The surface this nanobody covers is a largely hydrophobic patch of helix and neighbouring loops, edged with polar side chains, on an ABC transporter related protein from Ferrimonas balearica. All structures and outcomes here are computed predictions, not measurements.

Target: MIKVENLLYSIGSNTIIKNLSLEFGHGDTLVTGPNGCGKTTLLMIICGLINPTRGSVTVDKAFQSGTQTFSLSTEAITPPQNFTASQLLSLFNRYNHVDAERQCELIDKTEMCQFLNFNIGELSTGSKKKLSLITAISKRSKILLLDEPFNGLDNESLLVFESTLSDDTRGKIIVDHNNKLKINNTFHLG

Starting nanobody: EVQLAESGGGLVEPGGSLRLSCAASGRTISDILLGWGRQAPGKQRELVATIMFDGSTRYVDSVKGRFTISRDNAKNTVYLQMNSLKPEDTAVYYCNALELVAANVLRQSWGQGTQVTVSS

Predicted complex (target, then binder):
């Protein structure tokens, strides 16, 4: 699915990722490692949000879909605080191929409907997480990149997303220290 | 990446009017969320008006009824008509765009700003 070759990423003199090579197969992969070892940075490099200092990331042709290749959910990227959730969803849905029925269902089951007219900055951390996951899951992407997807969720929403992601057949690269999805294929970074 | 250039700011008396313009380049505005923000000295920048790609608009209460955002897709330009100006409207006004860039990531872009001063 994805081949990472000789990856190096540095900010100034601080090296975050050193000489990393690995392959992600068709199934799910759990990425583990100490906090601050570059797990979030690796996900951002894989989807092309940041460029590595050296090395490459190659996506198998069968999974290439241009801007529709990846979905990403991470708290490291803060959405604009003074737009409403409905404005962000409308923009997201205009640019992406979206499973609208699934998006509506997730909004309902996680009780997000009442917050759609709120500014992002007025949302709780948990509600921001729900919105991030709803957009990532409902996009008709080929590959899911999920950075601590269950951290900070209320119990009902955790069960909804756990069930939804367990039934999702797309390849997932997940950072989750509790391994809620019980993923067997593990890669330790660090 | 969209690039934004504001114009039309100036000095105006209370109760007066100004029309701000924002020329966009690098991307057509037909598919992006556009807005105007402002920043008074010592305050945080606030978004005061937005216009969606379908023409729907949203305003903060302090400008509602006085300001009108509009777009001209053929000219790749967004406007802010400001009427009944008050001294508290004195600020640098910034054009704003919100676009999707990769993997569900939203990027907010701001112009260089244009000064609006309402003399008391």
């Amino acid at each position: 699915m994805i081949k990472v070759e000789n990856l190096l990423y540095s900010i100034g003199s601080n090296t975050i990722i050193k000489n990393l090579s690995l392959e992600f197969g068709h199934g799910d992969t759990l990425v583990t490692g100490p906090n601050g070892c570059g797990k979030t940075t690796l996900l951002m490099i894989i989807c092309g949000l940041i460029n590595p200092t050296r090395g490459s990331v190659t996506v198998d042709k069968a999974f290439q879909s241009g801007t529709q290749t990846f979905s990403l959910s991470t708290e490291a990227i803060t959405p604009p605080q003074n737009f409403t959730a409905s404005q962000l969803l409308s923009l997201f849905n205009r640019y992406n191929h979206v499973d609208a029925e699934r998006q509506c269902e997730l909004i309902d089951k996680t009780e997000m409907c009442q917050f759609l007219n709120f500014n992002i900055g007025e949302l709780s951390t948990g509600s921001k997480k729900k919105l991030s996951l709803i957009t990532a899951i409902s996009k008709r992407s080929k590959i899911l990149l999920l950075d601590e997807p269950f951290n900070g969720l209320d119990n009902e929403s955790l069960l909804v997303f756990e069930s939804t992601l367990s039934d999702d057949t797309r390849g997932k690269i997940i950072v989750d220290h509790n391994n809620k999805l019980k993923i067997n294929n593990t890669f330790h970074l660090g | 990446e969209v690039q934004l250039a504001e114009s039309g700011g100036g000095l105006v008396e209370p109760g007066g009017s100004l029309r701000l313009s924002c020329a966009a380049s690098g991307r057509t505005i037909s598919d992006i969320l556009l807005g105007w923000g402002r920043q008074a000295p010592g305050k945080q920048r606030e978004l005061v008006a937005t216009i969606m790609f379908d023409g729907s608009t949203r305003y903060v209460d302090s400008v509602k009824g006085r300001f009108t955002i509009s777009r001209d897709n053929a000219k790749n330009t967004v406007y802010l008509q400001m009427n009944s100006l008050k001294p508290e409207d004195t600020a640098v006004y910034y054009c704003n765009a919100l676009e999707l860039v990769a993997a569900n990531v939203l990027r907010q872009s701001w112009g260089q700003g244009t000064q609006v001063t309402v003399s008391s």

Numbering is sequential along each chain, not by an antibody scheme. Mutations are always in the binder, and each variant is compared with the template, the best design so far.

D31N and T50I alter two polar contacts. In CDR1, D31 forms a salt bridge with target R94 and a backbone hydrogen bond to Y95; in CDR2, T50 rests on target F83 and hydrogen-bonds to Q87. The variant is predicted to bind less tightly than the template. It has no reliable pose, but losing both the charge and the hydroxyl is a plausible cause.

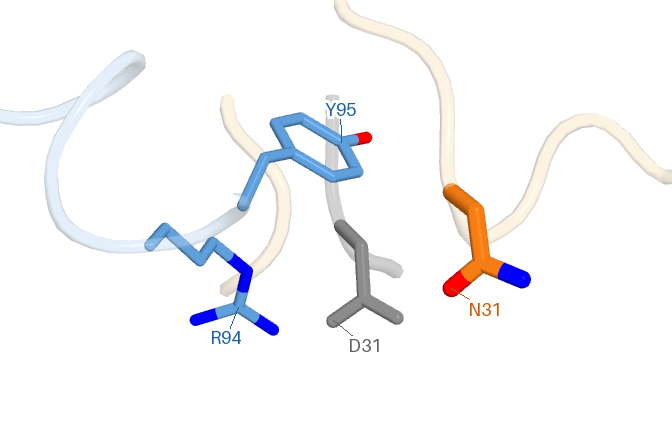
D31N near target R94 and Y95, with the old side chain gray, the new one orange and target residues blue. Throughout, dashed lines are the polar contacts of just the one model drawn; the discussion ignores those that don't recur across predictions.

F53L shrinks a CDR2 residue lying against target S90, L91 and R94, while L100I reshapes a CDR3 contact with Y95. Together they weaken the predicted interaction. Both new side chains touch target Y95, and binder D54 replaces D31 as the salt-bridge partner of R94, while T50 loses its contacts. The aromatic ring may help hold CDR2 in position.

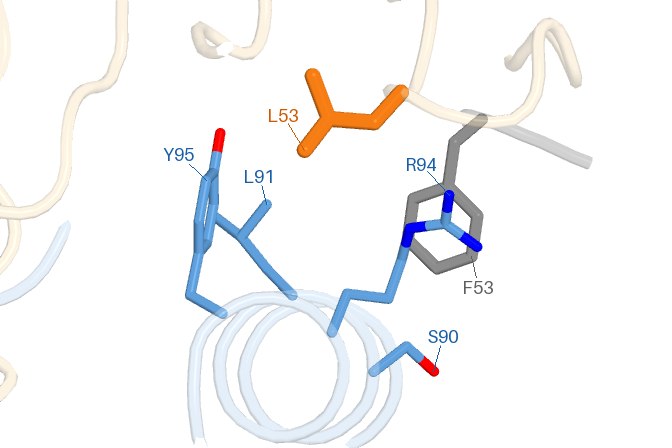
F53L with target S90, L91, R94 and Y95.

R27Y changes a CDR1 residue that only grazes target Y95, and L100N puts an amide in place of the leucine against that tyrosine. They confer essentially no change in predicted binding. Y27 makes no lasting contact and N100 still meets target Y95, suggesting that this contact does not require a hydrophobic side chain.

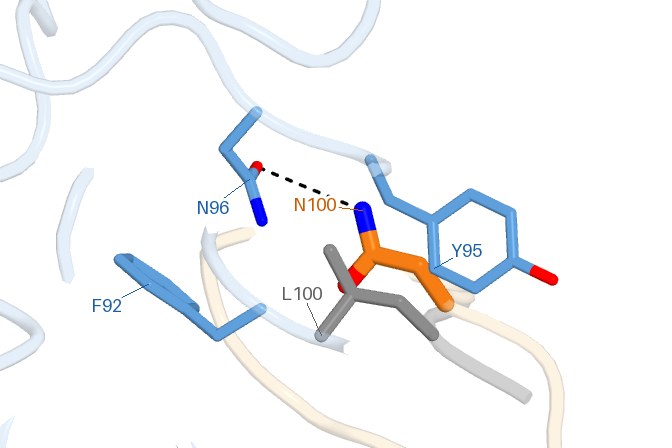
L100N with target F92, Y95 and N96.

T50Y replaces the threonine at target F83 and Q87, and R58N removes a CDR2 arginine that lies on T84 and hydrogen-bonds to N119. The modelled interaction is about unaffected. Y50 has no steady partner, N58 only brushes target Q87, and the D31 salt bridge disappears. New contacts from binder L33 and M52 to target L91 may compensate.

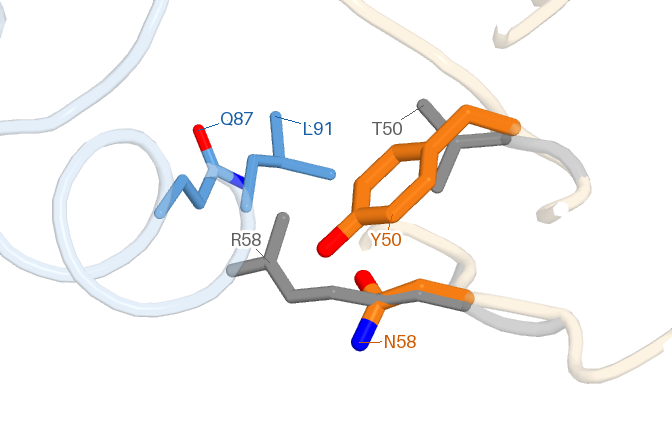
R58N and T50Y with target Q87 and L91, the old binder laid onto the new pose.

M52L branches the CDR2 side chain against target Q87, and Q108Y enlarges the CDR3 residue on P80. The variant is expected to bind far less tightly. No dependable pose emerges; either less flexible side chain might fit poorly.

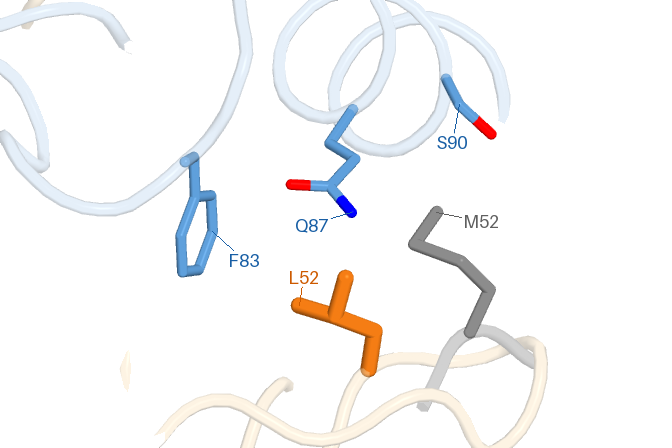
M52L with target F83, Q87 and S90.

N104Y and Q108I change CDR3 amides that touch target F92 and P80, respectively. They make the predicted interaction much weaker. The placement is uncertain, so contacts cannot say why, though tyrosine may be too bulky for the space asparagine occupies.

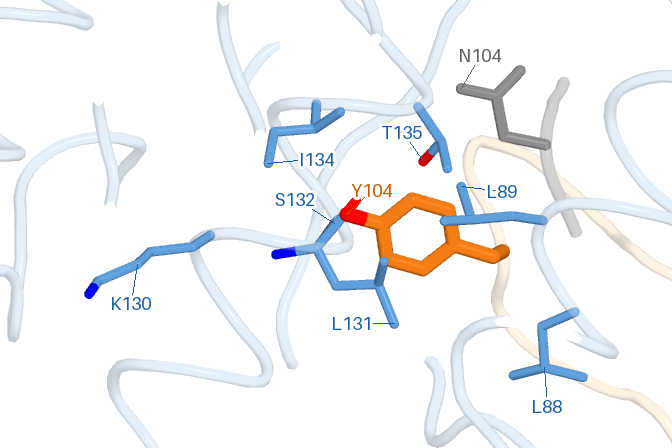
N104Y laid onto the template's pose, with target L88, L89, K130, L131, S132, I134 and T135.

T50G removes the side chain serving target F83 and Q87, and L100M changes the leucine on Y95. The pair confers diminished predicted binding. M100 reaches target F92 as well as Y95, but G50 holds no contact and binder R58 lets go of T84 and N119. A loosened CDR2 may outweigh the added packing.

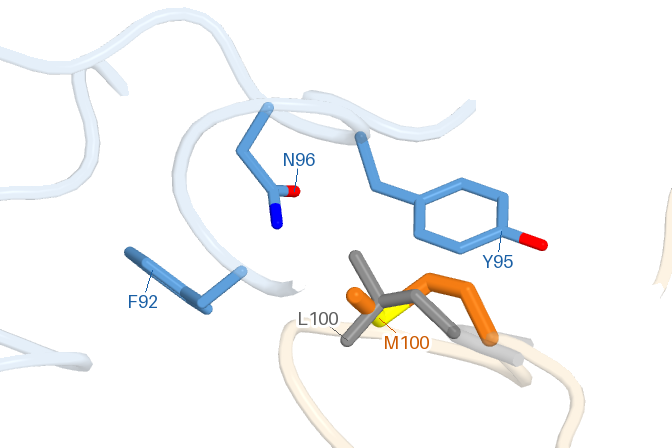
L100M with target F92, Y95 and N96.

N96K and A102P alter CDR3 residues that lightly touch target F83 and L49, respectively. The modelled interaction suffers badly, and the binder has no well-defined placement. A charge near a hydrophobic surface or a proline constraining the loop could each be responsible.

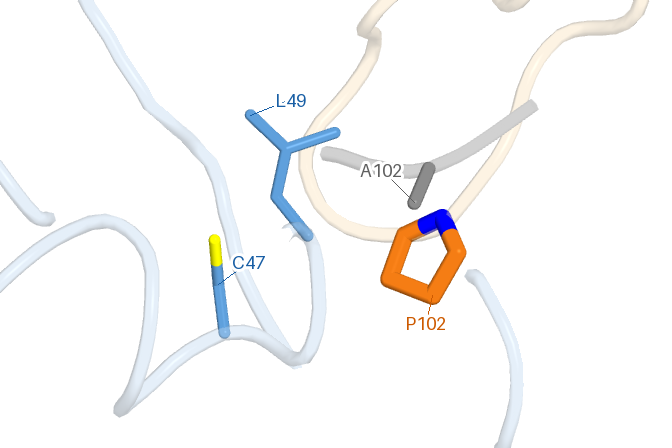
A102P with target C47 and L49.

I32A trims a CDR1 residue that skims target L91 and Y95, and L100A trims the leucine on Y95. This variant is predicted to bind more tightly and becomes the template. A32 makes no steady contact, A100 keeps target Y95, and binder D31 now also packs against R94. Less bulk may let the loops settle against the helix, though neither mutation is tested alone.

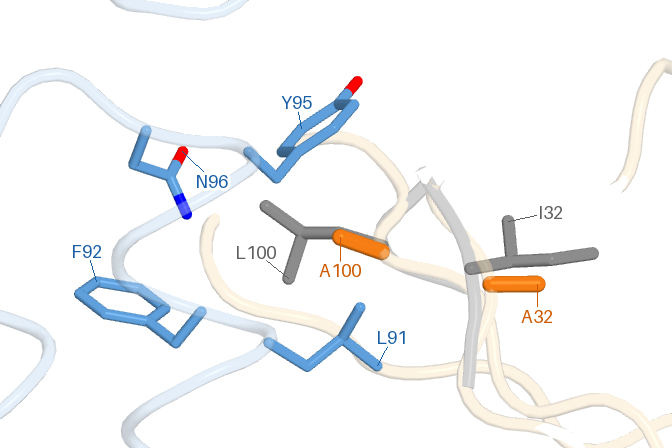
L100A and I32A with target L91, F92, Y95 and N96.

T50F puts a ring where threonine meets target F83 and Q87, and Q108G removes a side chain now only grazing P80 and F83. The predicted interaction becomes much weaker, with no trustworthy pose. Since tyrosine at 50 is tolerated alongside R58N, bulk alone is an incomplete explanation; glycine may also loosen CDR3.

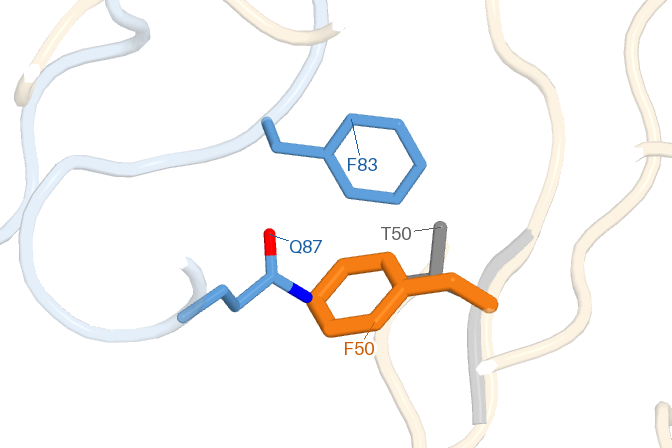
T50F laid onto the template's pose, with target F83 and Q87.

M52P replaces the methionine on target Q87, and E99D shortens a CDR3 residue at the fringe of L91. They confer sharply diminished predicted binding. No pose is convincing, and one possibility is that proline distorts the CDR2 backbone.

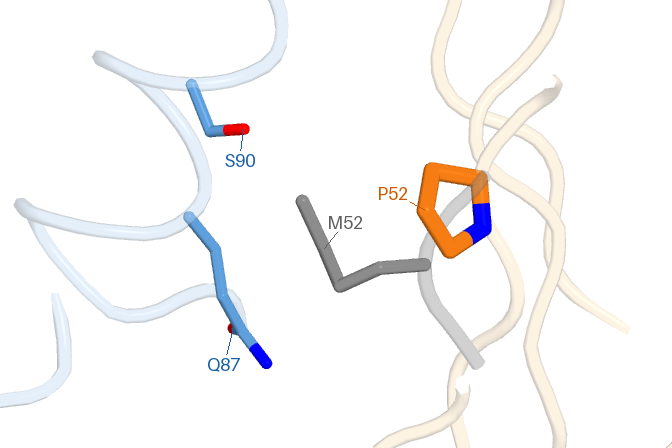
M52P with target Q87 and S90.

A100E adds an acid at target Y95, and L106V shortens a CDR3 leucine lying on P80, L88 and L91. The modelled interaction is essentially unaffected. E100 adds contact with target F92 and a hydrogen bond to target N96, while V106 gives up L88. These changes may offset each other, and the template stays.

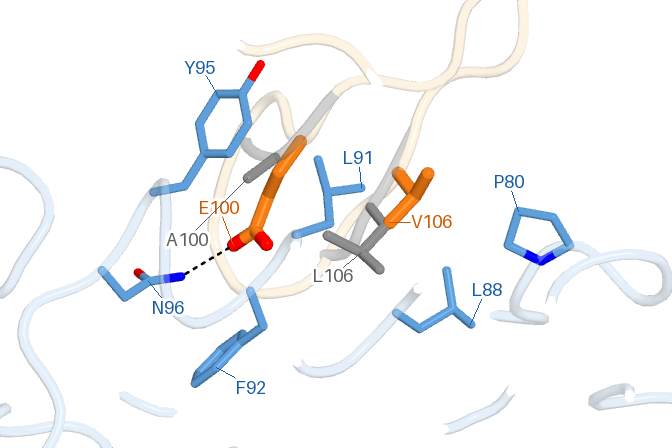
A100E and L106V with target P80, L88, L91, F92, Y95 and N96.

S30R lengthens a CDR1 residue that hardly reaches target R94, and L106T makes the leucine on P80, L88 and L91 smaller and more polar. The variant is predicted to bind far more tightly and becomes the template. R30 remains marginal, whereas T106 moves to target F92, which binder N104 leaves. Binder A100 gains target L91 and F92, and L33 gains L91. This suggests that CDR3 reseats around the smaller residue, although a contribution from R30 cannot be excluded.

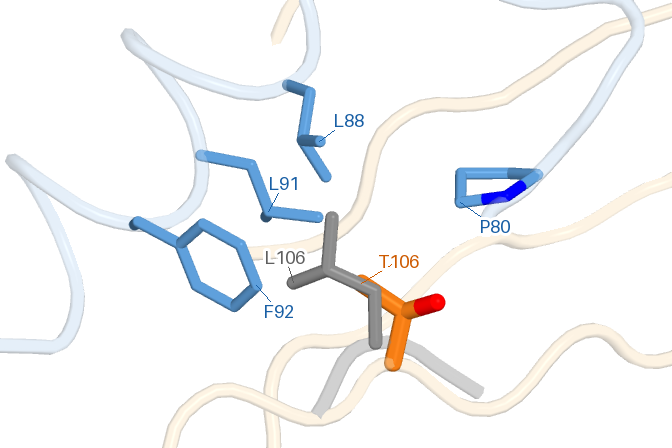
L106T with target P80, L88, L91 and F92.

T50I exchanges the hydroxyl-bearing residue at target F83 and Q87 for a hydrophobic one, and E99R reverses a charge at the edge of L91. The predicted interaction is much weaker. I50 touches both partners but cannot make the hydrogen bond, R99 stays peripheral, and binder A100 and T106 both lose target F92. Both variants containing T50I fall behind, which hints that isoleucine is a poor substitute here.

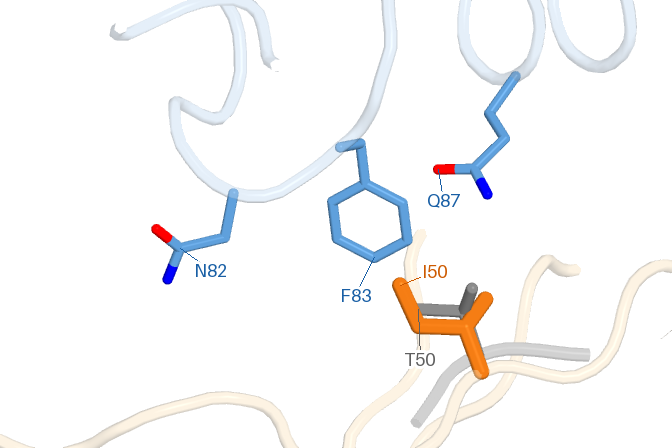
T50I with target N82, F83 and Q87.

L33M changes the CDR1 leucine on target F83, Q87 and L91, and V105Q makes the CDR3 contact with L49 and I77 polar. They confer diminished predicted binding. Both keep their partners, and Q105 adds a hydrogen bond to the backbone of target L72, while binder D31 loses its packing on R94. The cost of burying an amide among hydrophobic residues may exceed the bond's worth.

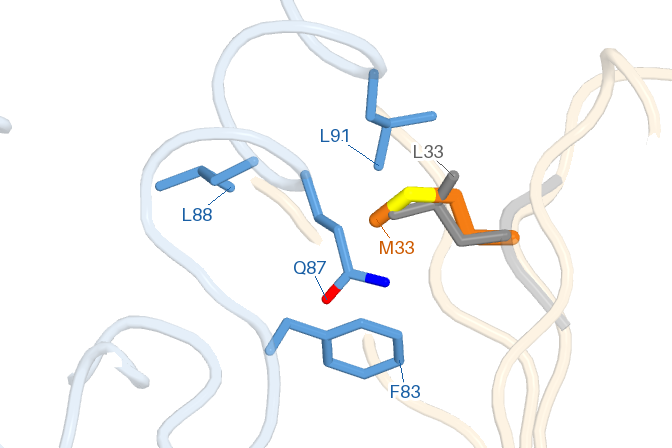
L33M with target F83, Q87, L88 and L91.

The best design carries S30R, I32A, L100A and L106T. It has a confidently modelled interface and is predicted to bind far better than the starting nanobody.

Final nanobody: EVQLAESGGGLVEPGGSLRLSCAASGRTIRDALLGWGRQAPGKQRELVATIMFDGSTRYVDSVKGRFTISRDNAKNTVYLQMNSLKPEDTAVYYCNALEAVAANVTRQSWGQGTQVTVSS

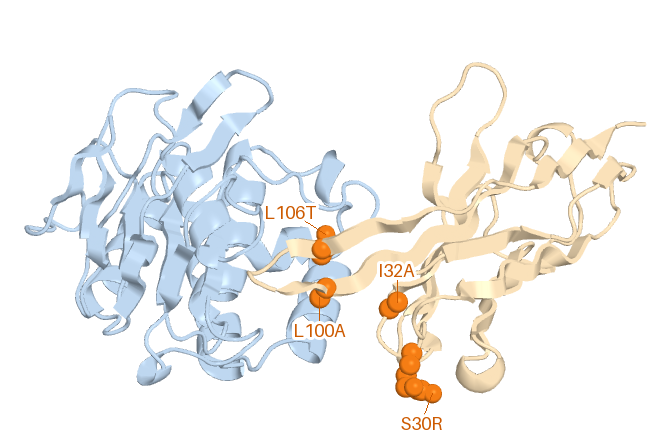
The whole final complex, with the target pale blue, the binder pale orange and side chains that differ from the start as orange spheres.

The predictions favor hydrophobic cover over target F83 and L91. Binder L33 and L98 touch both, framework L47 lies on N82 and F83, and aromatic F53 spans S90, L91 and R94. Polar partners surround this core: binder D31 pairs with target R94, T50 hydrogen-bonds to Q87 beside the flexible M52, and R58 bonds to N119.

In CDR3, the predictions favor compact side chains: alanine at 100 against target L91, F92 and Y95, and threonine at 106 against F92. Hydrophobic V105 covers target L49 and I77, A103 meets C47, and N104 hydrogen-bonds to S71 and the backbone of T135.

Because every variant pairs two mutations, the cautions are provisional. The predictions argue against proline at binder positions 52 or 102, lysine at 96, tyrosine at 104, isoleucine at 50, and replacing M52, E99 or Q108. An extra hydrogen bond does not by itself ensure better predicted binding; this surface appears to favor small, well-seated CDR3 residues beside an intact hydrophobic core.